# Substitutions in a minibinder against a tail assembly chaperone

The target is the tail assembly chaperone E/41/14-like protein.

Target sequence: MANLLKGEVPLILSDKREFTLVFDMDALIEAEGVYRKPMHVMAADASAGFMGATRAMLFGALQAHHPGVSLKDVSEMLKGDTLAITEALTKALDQSMPPPAKASAGGKAAVAPRPGRTSGANGAKRSSTRTASGG

Starting binder: MSKKLKREMIEIMKEEISKIEEPSDELLELYEKTLDWIEDDSVDDSPVLFAFLKFMLLIAKKR

Modelled complex:
Amino acid sequence: MANLLKGEVPLILSDKREFTLVFDMDALIEAEGVYRKPMHVMAADASAGFMGATRAMLFGALQAHHPGVSLKDVSEMLKGDTLAITEALTKALDQSMPPPAKASAGGKAAVAPRPGRTSGANGAKRSSTRTASGG
Amino acid sequence: MSKKLKREMIEIMKEEISKIEEPSDELLELYEKTLDWIEDDSVDDSPVLFAFLKFMLLIAKKR
Repeated sequence: MANLLKGEVPLILSDKREFTLVFDMDALIEAEGVYRKPMHVMAADASAGFMGATRAMLFGALQAHHPGVSLKDVSEMLKGDTLAITEALTKALDQSMPPPAKASAGGKAAVAPRPGRTSGANGAKRSSTRTASGG
Repeated sequence: MSKKLKREMIEIMKEEISKIEEPSDELLELYEKTLDWIEDDSVDDSPVLFAFLKFMLLIAKKR
């Protein structure tokens, strides 16, 4: 069974097969190896709905616990379970992200202090939240 | 992480978020945090890459 404290995330397919995903640096390297493009290009392709990129990411995430799984096997998994796969990949990435900036002052989740936002989000006012229609 | 890669990641994220007409609060929060982490030299590079990947997958879920 997957252990979330170790960054392992369960993936259960509609046919009841169970897999354990880990998206660490080894997973990323494996994904780049089969996709043969840099990770930021692979990510852009995934965001555009290119299933080859999603397949590569899932392949990478499977290697730690399922090294015998081939790209063909992963393609078959994607045919029927795309939503479950995307959810599990998202959770596995979540386990490897930086911890959220947490407000230890006051004991509640604080909004990020303004310094990070002013230095890193100069052009990203909340203009895309209300009536933004830049679709 | 190279300055070129940082810039490309930021540009990709800005372009993708601009295509979403009503992004969820989760997506916007991840967007802002990831931009901050990319520019923050005190944050390790690997976790920032994973945050970027999660953001891009959330974009993909909108189809």

All structures and binding outcomes here are computed predictions, not laboratory measurements.

## 1. K33L

Q: Is the K33L variant predicted to bind worse than the starting design?

A: No, it is predicted to bind better and becomes the reference, the design on which further substitutions are made. In binder helix 2, Lys33 only grazes target Pro100, and Leu33 makes no lasting contact. The binder shifts on the target, but the contacts do not explain the gain.

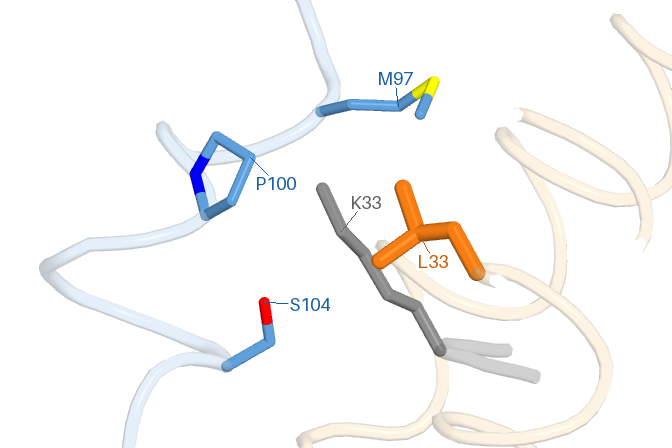
K33L with target Met97, Pro100 and Ser104, showing the old side chain in gray, the new in orange and target residues in blue. In every panel, a dashed line is a polar contact in that particular model; the text follows the consensus of the predictions, so the two can differ.

## 2. S46K

Q: Would I regret ordering S46K?

A: Probably; predicted binding gets far worse, so the reference stays. Serine and lysine at this helix 3 position both touch target Met25. However, the binder moves and its Leu49 loses target Met25 and Leu28, suggesting that the longer side chain fits poorly among its present neighbours.

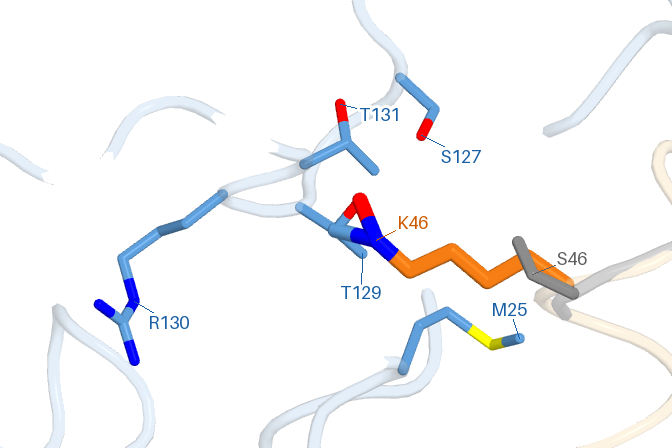
S46K near target Met25, Ser127 and Arg130, with the old binder laid onto the new pose.

## 3. E8Q+L30R+Y31N+F50V

Q: Does E8Q+L30R+Y31N+F50V compromise recognition of the target?

A: Yes, predicted recognition is far worse, and the variant, which cannot be placed reliably, is dropped. In the reference, Glu8 in helix 1 hydrogen-bonds to target His40, and Phe50 in helix 3 nestles among target Phe23, Asp24, Met25, Leu93 and Ser96. Binder Leu30 and Tyr31 make little or no contact. Valine may underfill the pocket, though no substitution is isolated.

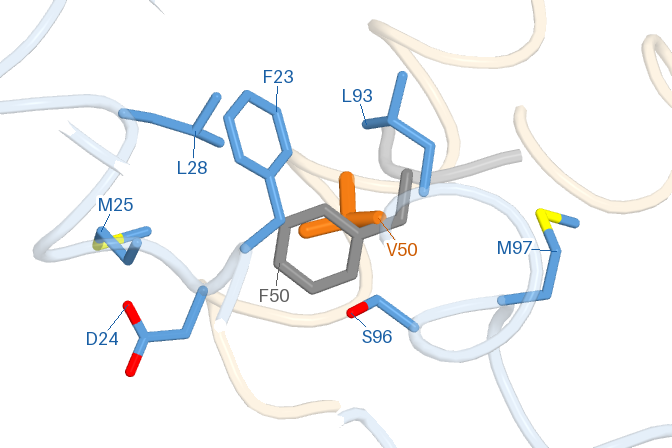
F50V with target Phe23, Met25, Leu93 and Ser96.

## 4. L35M+F50H+A51L+I59T

Q: Is this binder improved by L35M+F50H+A51L+I59T?

A: It appears not; modelled binding worsens greatly, with no trustworthy placement, and the reference stands. Binder Leu35 has no steady contact, while Ala51 meets target Met97 and Ile59 meets target Ser47. Polar histidine may suit the largely hydrophobic pocket around binder Phe50 poorly, but the other changes could contribute.

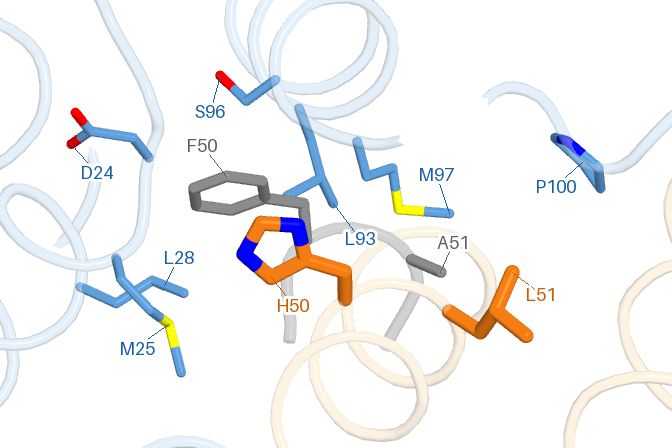
F50H+A51L with target Met25, Leu93 and Met97.

## 5. P47Y+L49K+L53I+A60F

Q: Does P47Y+L49K+L53I+A60F retain, exceed or fall short of the reference's predicted binding?

A: It far exceeds it and becomes the reference. All these positions lie in binder helix 3. Where Ala60 touches only target Ser47, Phe60 also reaches target Gly49, Met51, Thr82 and Thr86. Binder Tyr47 keeps target Pro98, Lys49 keeps target Leu28 and Met39 but loses Met25, and Ile53 keeps target Phe23, Met39, Met57 and Leu93 but loses Ala43. The surface buried by the Phe60 ring is a plausible cause, although the credit belongs to the set.

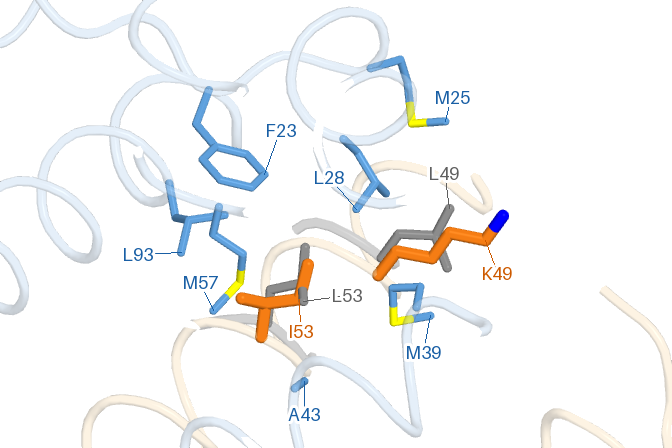
L53I+L49K with target Phe23, Leu28, Met39, Met57 and Leu93.

## 6. M9H

Q: Is M9H predicted to bind worse than the reference?

A: Yes, it is worse, so methionine stays. In binder helix 1, Met9 rests against target Met39, whereas His9 meets target His40 instead. Giving up a hydrophobic methionine pairing probably accounts for the loss.

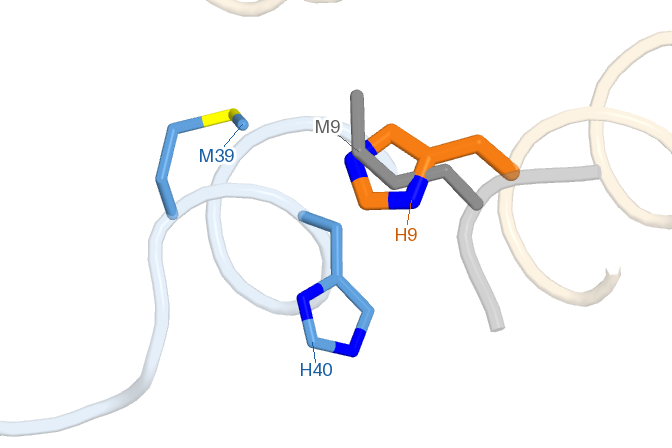
M9H with target Met39 and His40.

## 7. D40L

Q: Would I regret ordering D40L?

A: Not really; predicted binding is about the same, and the reference is kept. Asp40, in a binder loop, brushes target Ser104, while Leu40 lies against target Pro115. This contact outside the main site seems to add little.

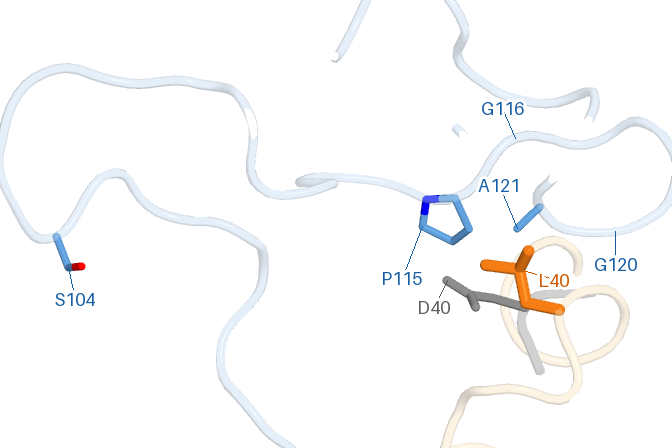
D40L with target Ser104, Pro115 and Gly116.

## 8. E8W+S42H+F52W+L57A

Q: Does E8W+S42H+F52W+L57A compromise recognition?

A: Yes, modelled recognition suffers badly, no dependable complex emerges, and the set is discarded. In the reference, binder Glu8 bonds to target His40, Phe52 covers target Met39, His40 and Ala43, and Leu57 contacts target Thr86, Leu89 and Thr90. Binder Ser42 is peripheral. The tryptophans may crowd target His40, while alanine may leave a cavity.

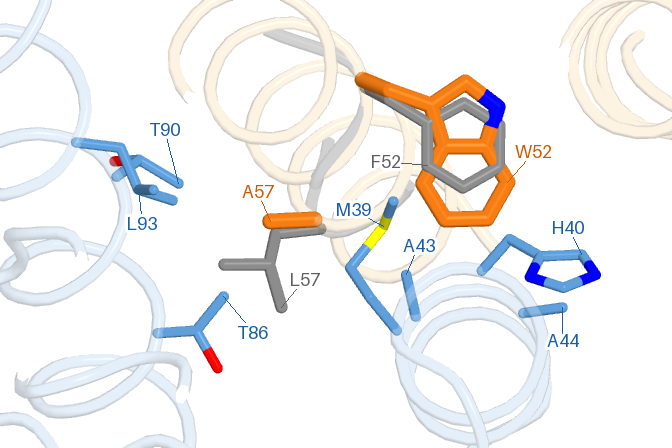
F52W+L57A laid onto the reference pose, with target Met39, His40, Thr86 and Thr90.

## 9. D36I+D40E+F52D+F60Q

Q: Is the binder improved by D36I+D40E+F52D+F60Q?

A: It appears not; predicted binding falls steeply, the pose is uncertain, and nothing is carried forward. Binder Asp36 and Asp40 have little to do with the interface, but Phe52 and Phe60 cover the patches around target Met39 and Met51. Replacing both rings with polar groups probably sacrifices hydrophobic burial.

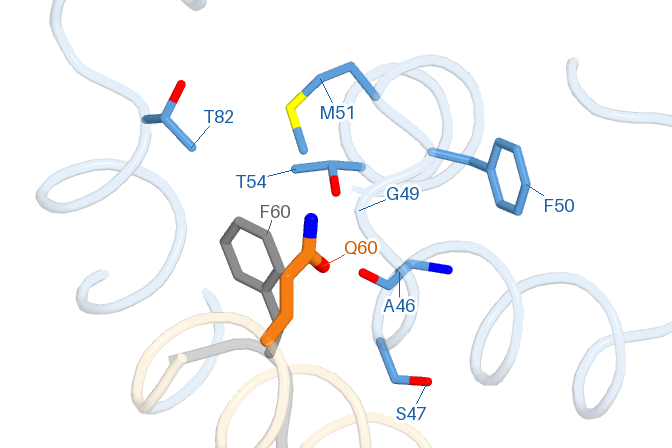
F60Q laid onto the reference pose, with target Ser47, Gly49, Met51 and Thr82.

## 10. L35I+E39N+S46K+K62A

Q: Does L35I+E39N+S46K+K62A retain, exceed or fall short of the reference's predicted binding?

A: It exceeds it and becomes the reference. Binder positions 35, 39 and 62 have no steady contact before or after, and Lys46 touches target Met25 as serine does. Elsewhere, binder Tyr47 gains target Met97 and Lys61 gains target Glu87, so the benefit may be indirect. S46K, very costly in variant 2, is accommodated here, perhaps because its helix 3 neighbours have changed.

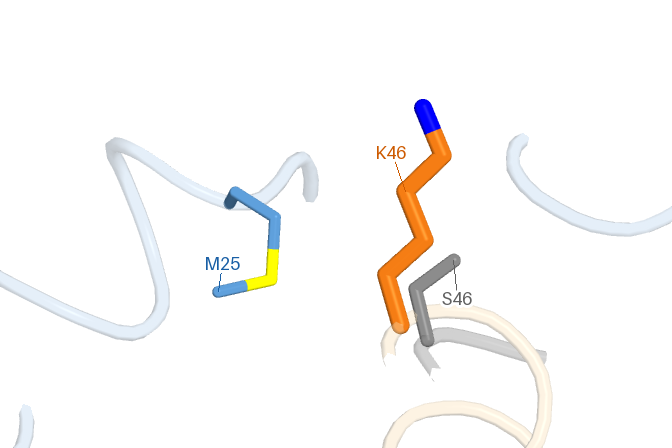
S46K with target Met25.

## 11. E8L+K49T+I53N+L57M

Q: Is E8L+K49T+I53N+L57M predicted to bind worse than the reference?

A: Yes, far worse, without a reliable binding geometry, so it is set aside. Leucine cannot make binder Glu8's hydrogen bond, and threonine lacks the reach of Lys49 toward target Leu28 and Met39. Binder Asn53 would put an amide among target Phe23, Met57 and Leu93, and L57M alters the side chain facing target Leu89. Any of these could hurt.

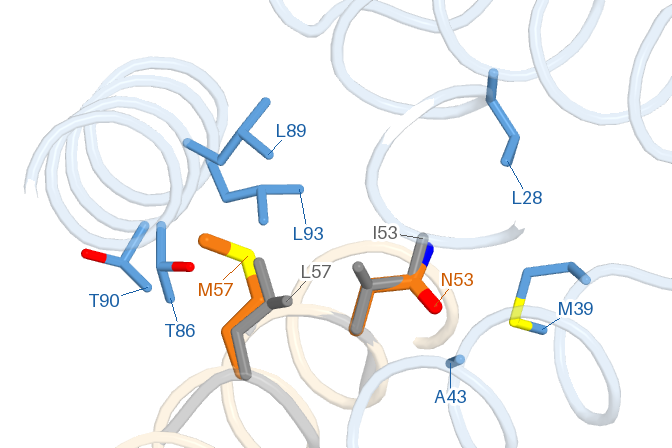
I53N+L57M laid onto the reference pose, with target Met39, Leu89 and Leu93.

## 12. E29F+L33F+L57M+K61N

Q: Would I regret ordering E29F+L33F+L57M+K61N?

A: Probably; computed binding is much worse, and the reference holds. Binder Lys61 lies along target Leu83 and Thr86 and forms a salt bridge with Glu87, whereas Asn61 only skims Thr86. L57M trades target Thr90 for Met57, L33F keeps target Pro100 but loses Ala103, and binder position 29 stays out of contact. The pose also moves. The lost salt bridge is a plausible contributor, but is not tested alone.

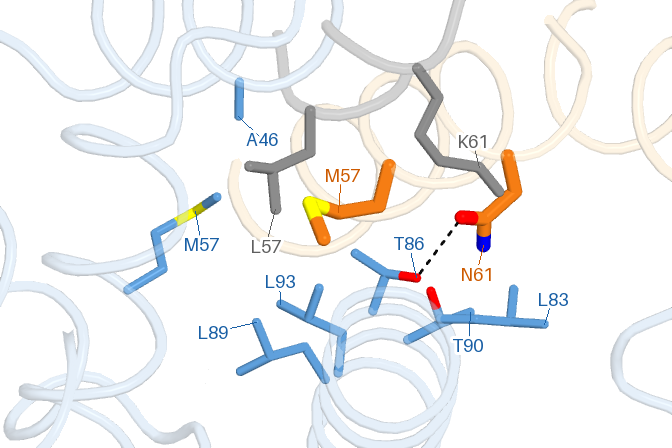
L57M+K61N with target Met57, Leu83, Thr86 and Leu89.

## 13. E11R+W37Y+F50Y+K61I

Q: Does E11R+W37Y+F50Y+K61I compromise recognition?

A: No, predicted recognition is essentially unaffected, and the reference stays. Binder Tyr50 keeps most of phenylalanine's contacts and hydrogen-bonds to the backbone of target Met25. Binder Trp37 covers target Met97, Pro98 and Ala103, but Tyr37 scarcely reaches Pro98. Binder Ile61 still touches target Thr86 and Glu87 without the salt bridge, and position 11 remains uninvolved. Gains may offset losses; the bridge appears dispensable in this setting.

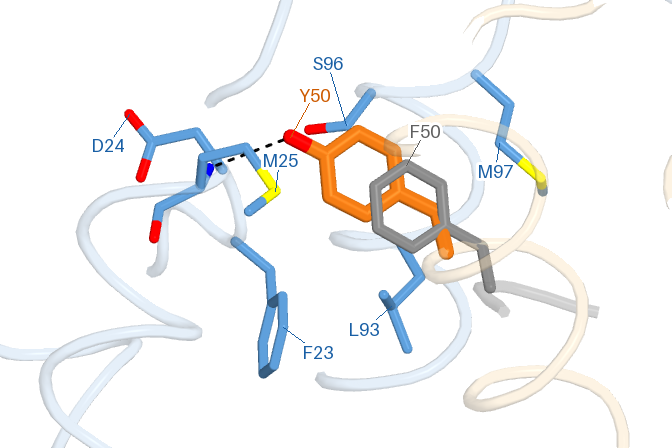
F50Y with target Asp24, Met25, Leu93 and Met97.

## 14. M56N

Q: Is the binder improved by M56N?

A: It appears not; predicted binding hardly changes, and methionine is kept. In binder helix 3, Met56 contacts target Ala43, Ala44 and Ser47. Asn56 loses Ala44 but hydrogen-bonds to Ser47, which may compensate.

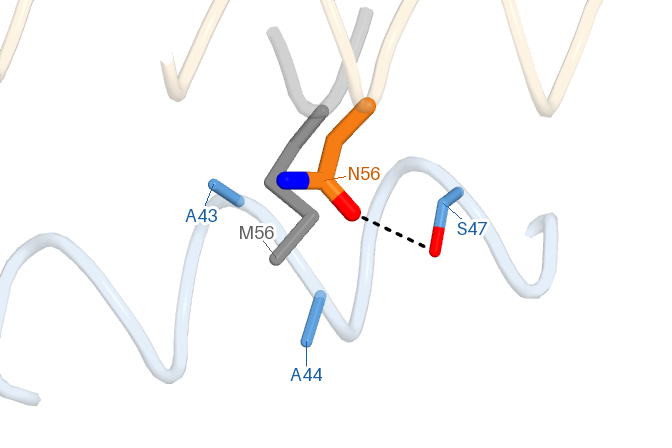
M56N with target Ala43, Ala44 and Ser47.

## 15. E8V+Y47R+I53L+K61R

Q: Does E8V+Y47R+I53L+K61R retain, exceed or fall short of the reference's predicted binding?

A: It falls short and is not adopted. Binder Val8 loses the hydrogen bond to target His40, Arg47 keeps target Pro98 but loses Ser96 and Met97, and Arg61 touches only target Thr86. Binder Leu53 adds target Leu28 and Ala43, apparently too little to compensate. Keeping the positive charge at position 61 does not preserve the salt bridge.

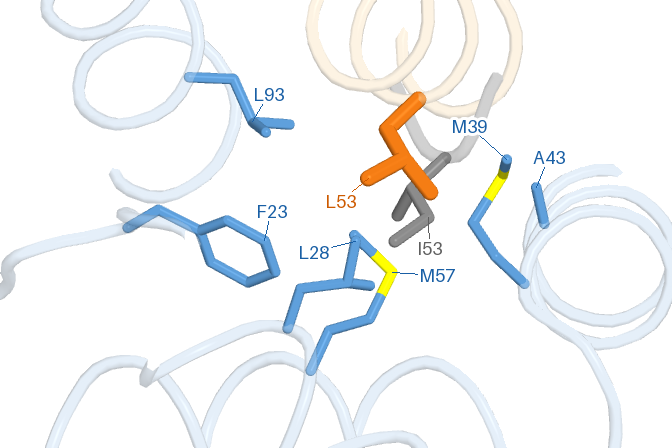
I53L with target Phe23, Leu28, Met39 and Ala43.

## 16. E29Q+K46V+A51L+F60L

Q: Is E29Q+K46V+A51L+F60L predicted to bind worse than the reference?

A: Yes, by a wide margin, so it is dropped. Binder Leu60 keeps target Ser47 but loses Gly49, Met51 and Thr82. Binder Leu51 meets target Met97 more fully than alanine does, Val46 still touches target Met25, and position 29 remains free. Binder Trp37 and Phe50 lose target Pro98 and Met25, respectively. Both the missing ring and the added bulk at position 51 may matter.

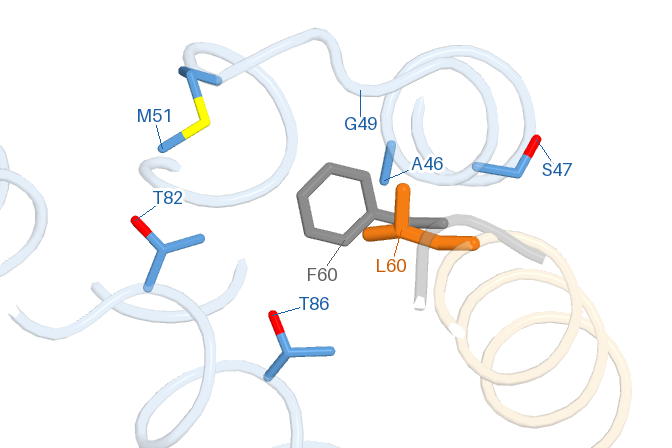
F60L with target Ser47, Gly49, Met51 and Thr82.

## 17. I17Y

Q: Would I regret ordering I17Y?

A: Not really; expected binding is about the same, and the reference stands. Neither residue at this helix 1 position makes sustained contact with the target, which probably explains the tolerance.

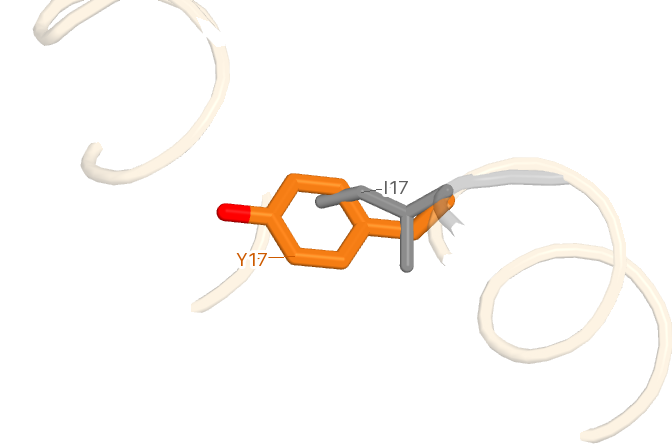
I17Y, with no target residue close enough to draw.

## 18. R63N

Q: Does R63N compromise recognition?

A: No, modelled recognition is much the same, and arginine stays. The binder's terminal Arg63 hydrogen-bonds to the backbone of target Ser47 and Ala48, while Asn63 merely brushes Ser47. Bonds from a presumably mobile chain end may be worth little.

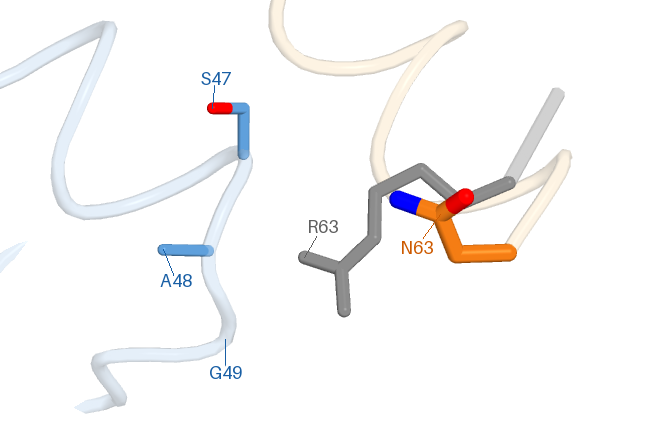
R63N with target Ser47, Ala48 and Gly49.

## 19. E8D

Q: Is the binder improved by E8D?

A: It appears not; predicted binding is about level, so glutamate remains. The shorter Asp8 hardly reaches target His40 and loses the hydrogen bond, suggesting that losing this bond does not by itself explain the earlier setbacks involving binder position 8.

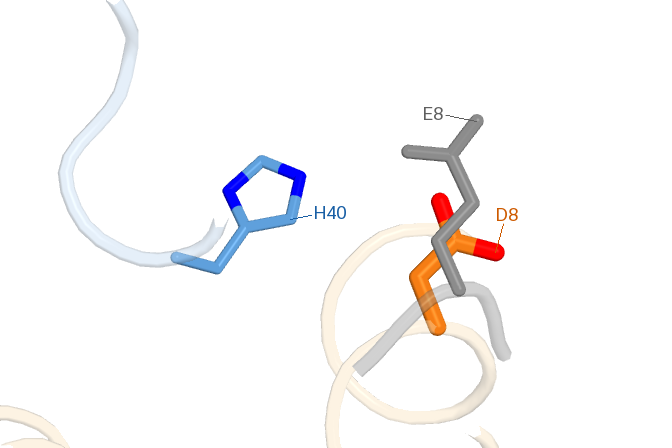
E8D with target His40.

## The best design and what the target wants

The best design is variant 10, which carries K33L+L35I+E39N+S46K+P47Y+L49K+L53I+A60F+K62A. It is predicted to bind far better than the start, with a confidently modelled interface.

Final binder: MSKKLKREMIEIMKEEISKIEEPSDELLELYELTIDWINDDSVDDKYVKFAFIKFMLLIFKAR

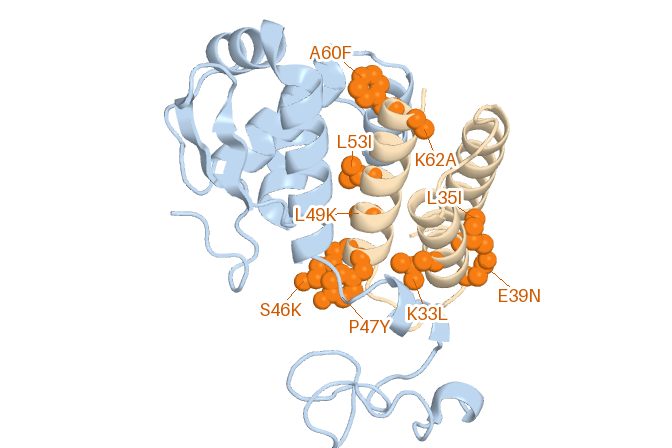
The final complex, with the target pale blue, the binder pale orange and side chains that differ from the start as orange spheres.

The predictions favor a binder whose helix 3 presents a broad hydrophobic face. They prefer a large aromatic ring at position 50, phenylalanine or perhaps tyrosine, between target Met25 and Leu93. They also favor binder Phe52 beside target Met39 and His40, aliphatic Ile53 and Leu57 against target Leu93 and Leu89, and Phe60 reaching target Met51 and Thr82.

Around this core, they favor binder Met9 against target Met39, Tyr47 over target Met97 and Pro98, and Lys61 near target Glu87, though that salt bridge is not essential. Leucine is preferred to lysine at binder position 33, while the effect of Lys46 depends on context. Binder positions 8, 17, 40, 56 and 63 each tolerate the single substitution tried.

The predictions argue against histidine at binder position 9 and against small or strongly polar side chains at 50, 52, 53, 57 and 60. Those core positions are only ever changed alongside others, so the evidence for the face as a whole is firmer than for any one residue.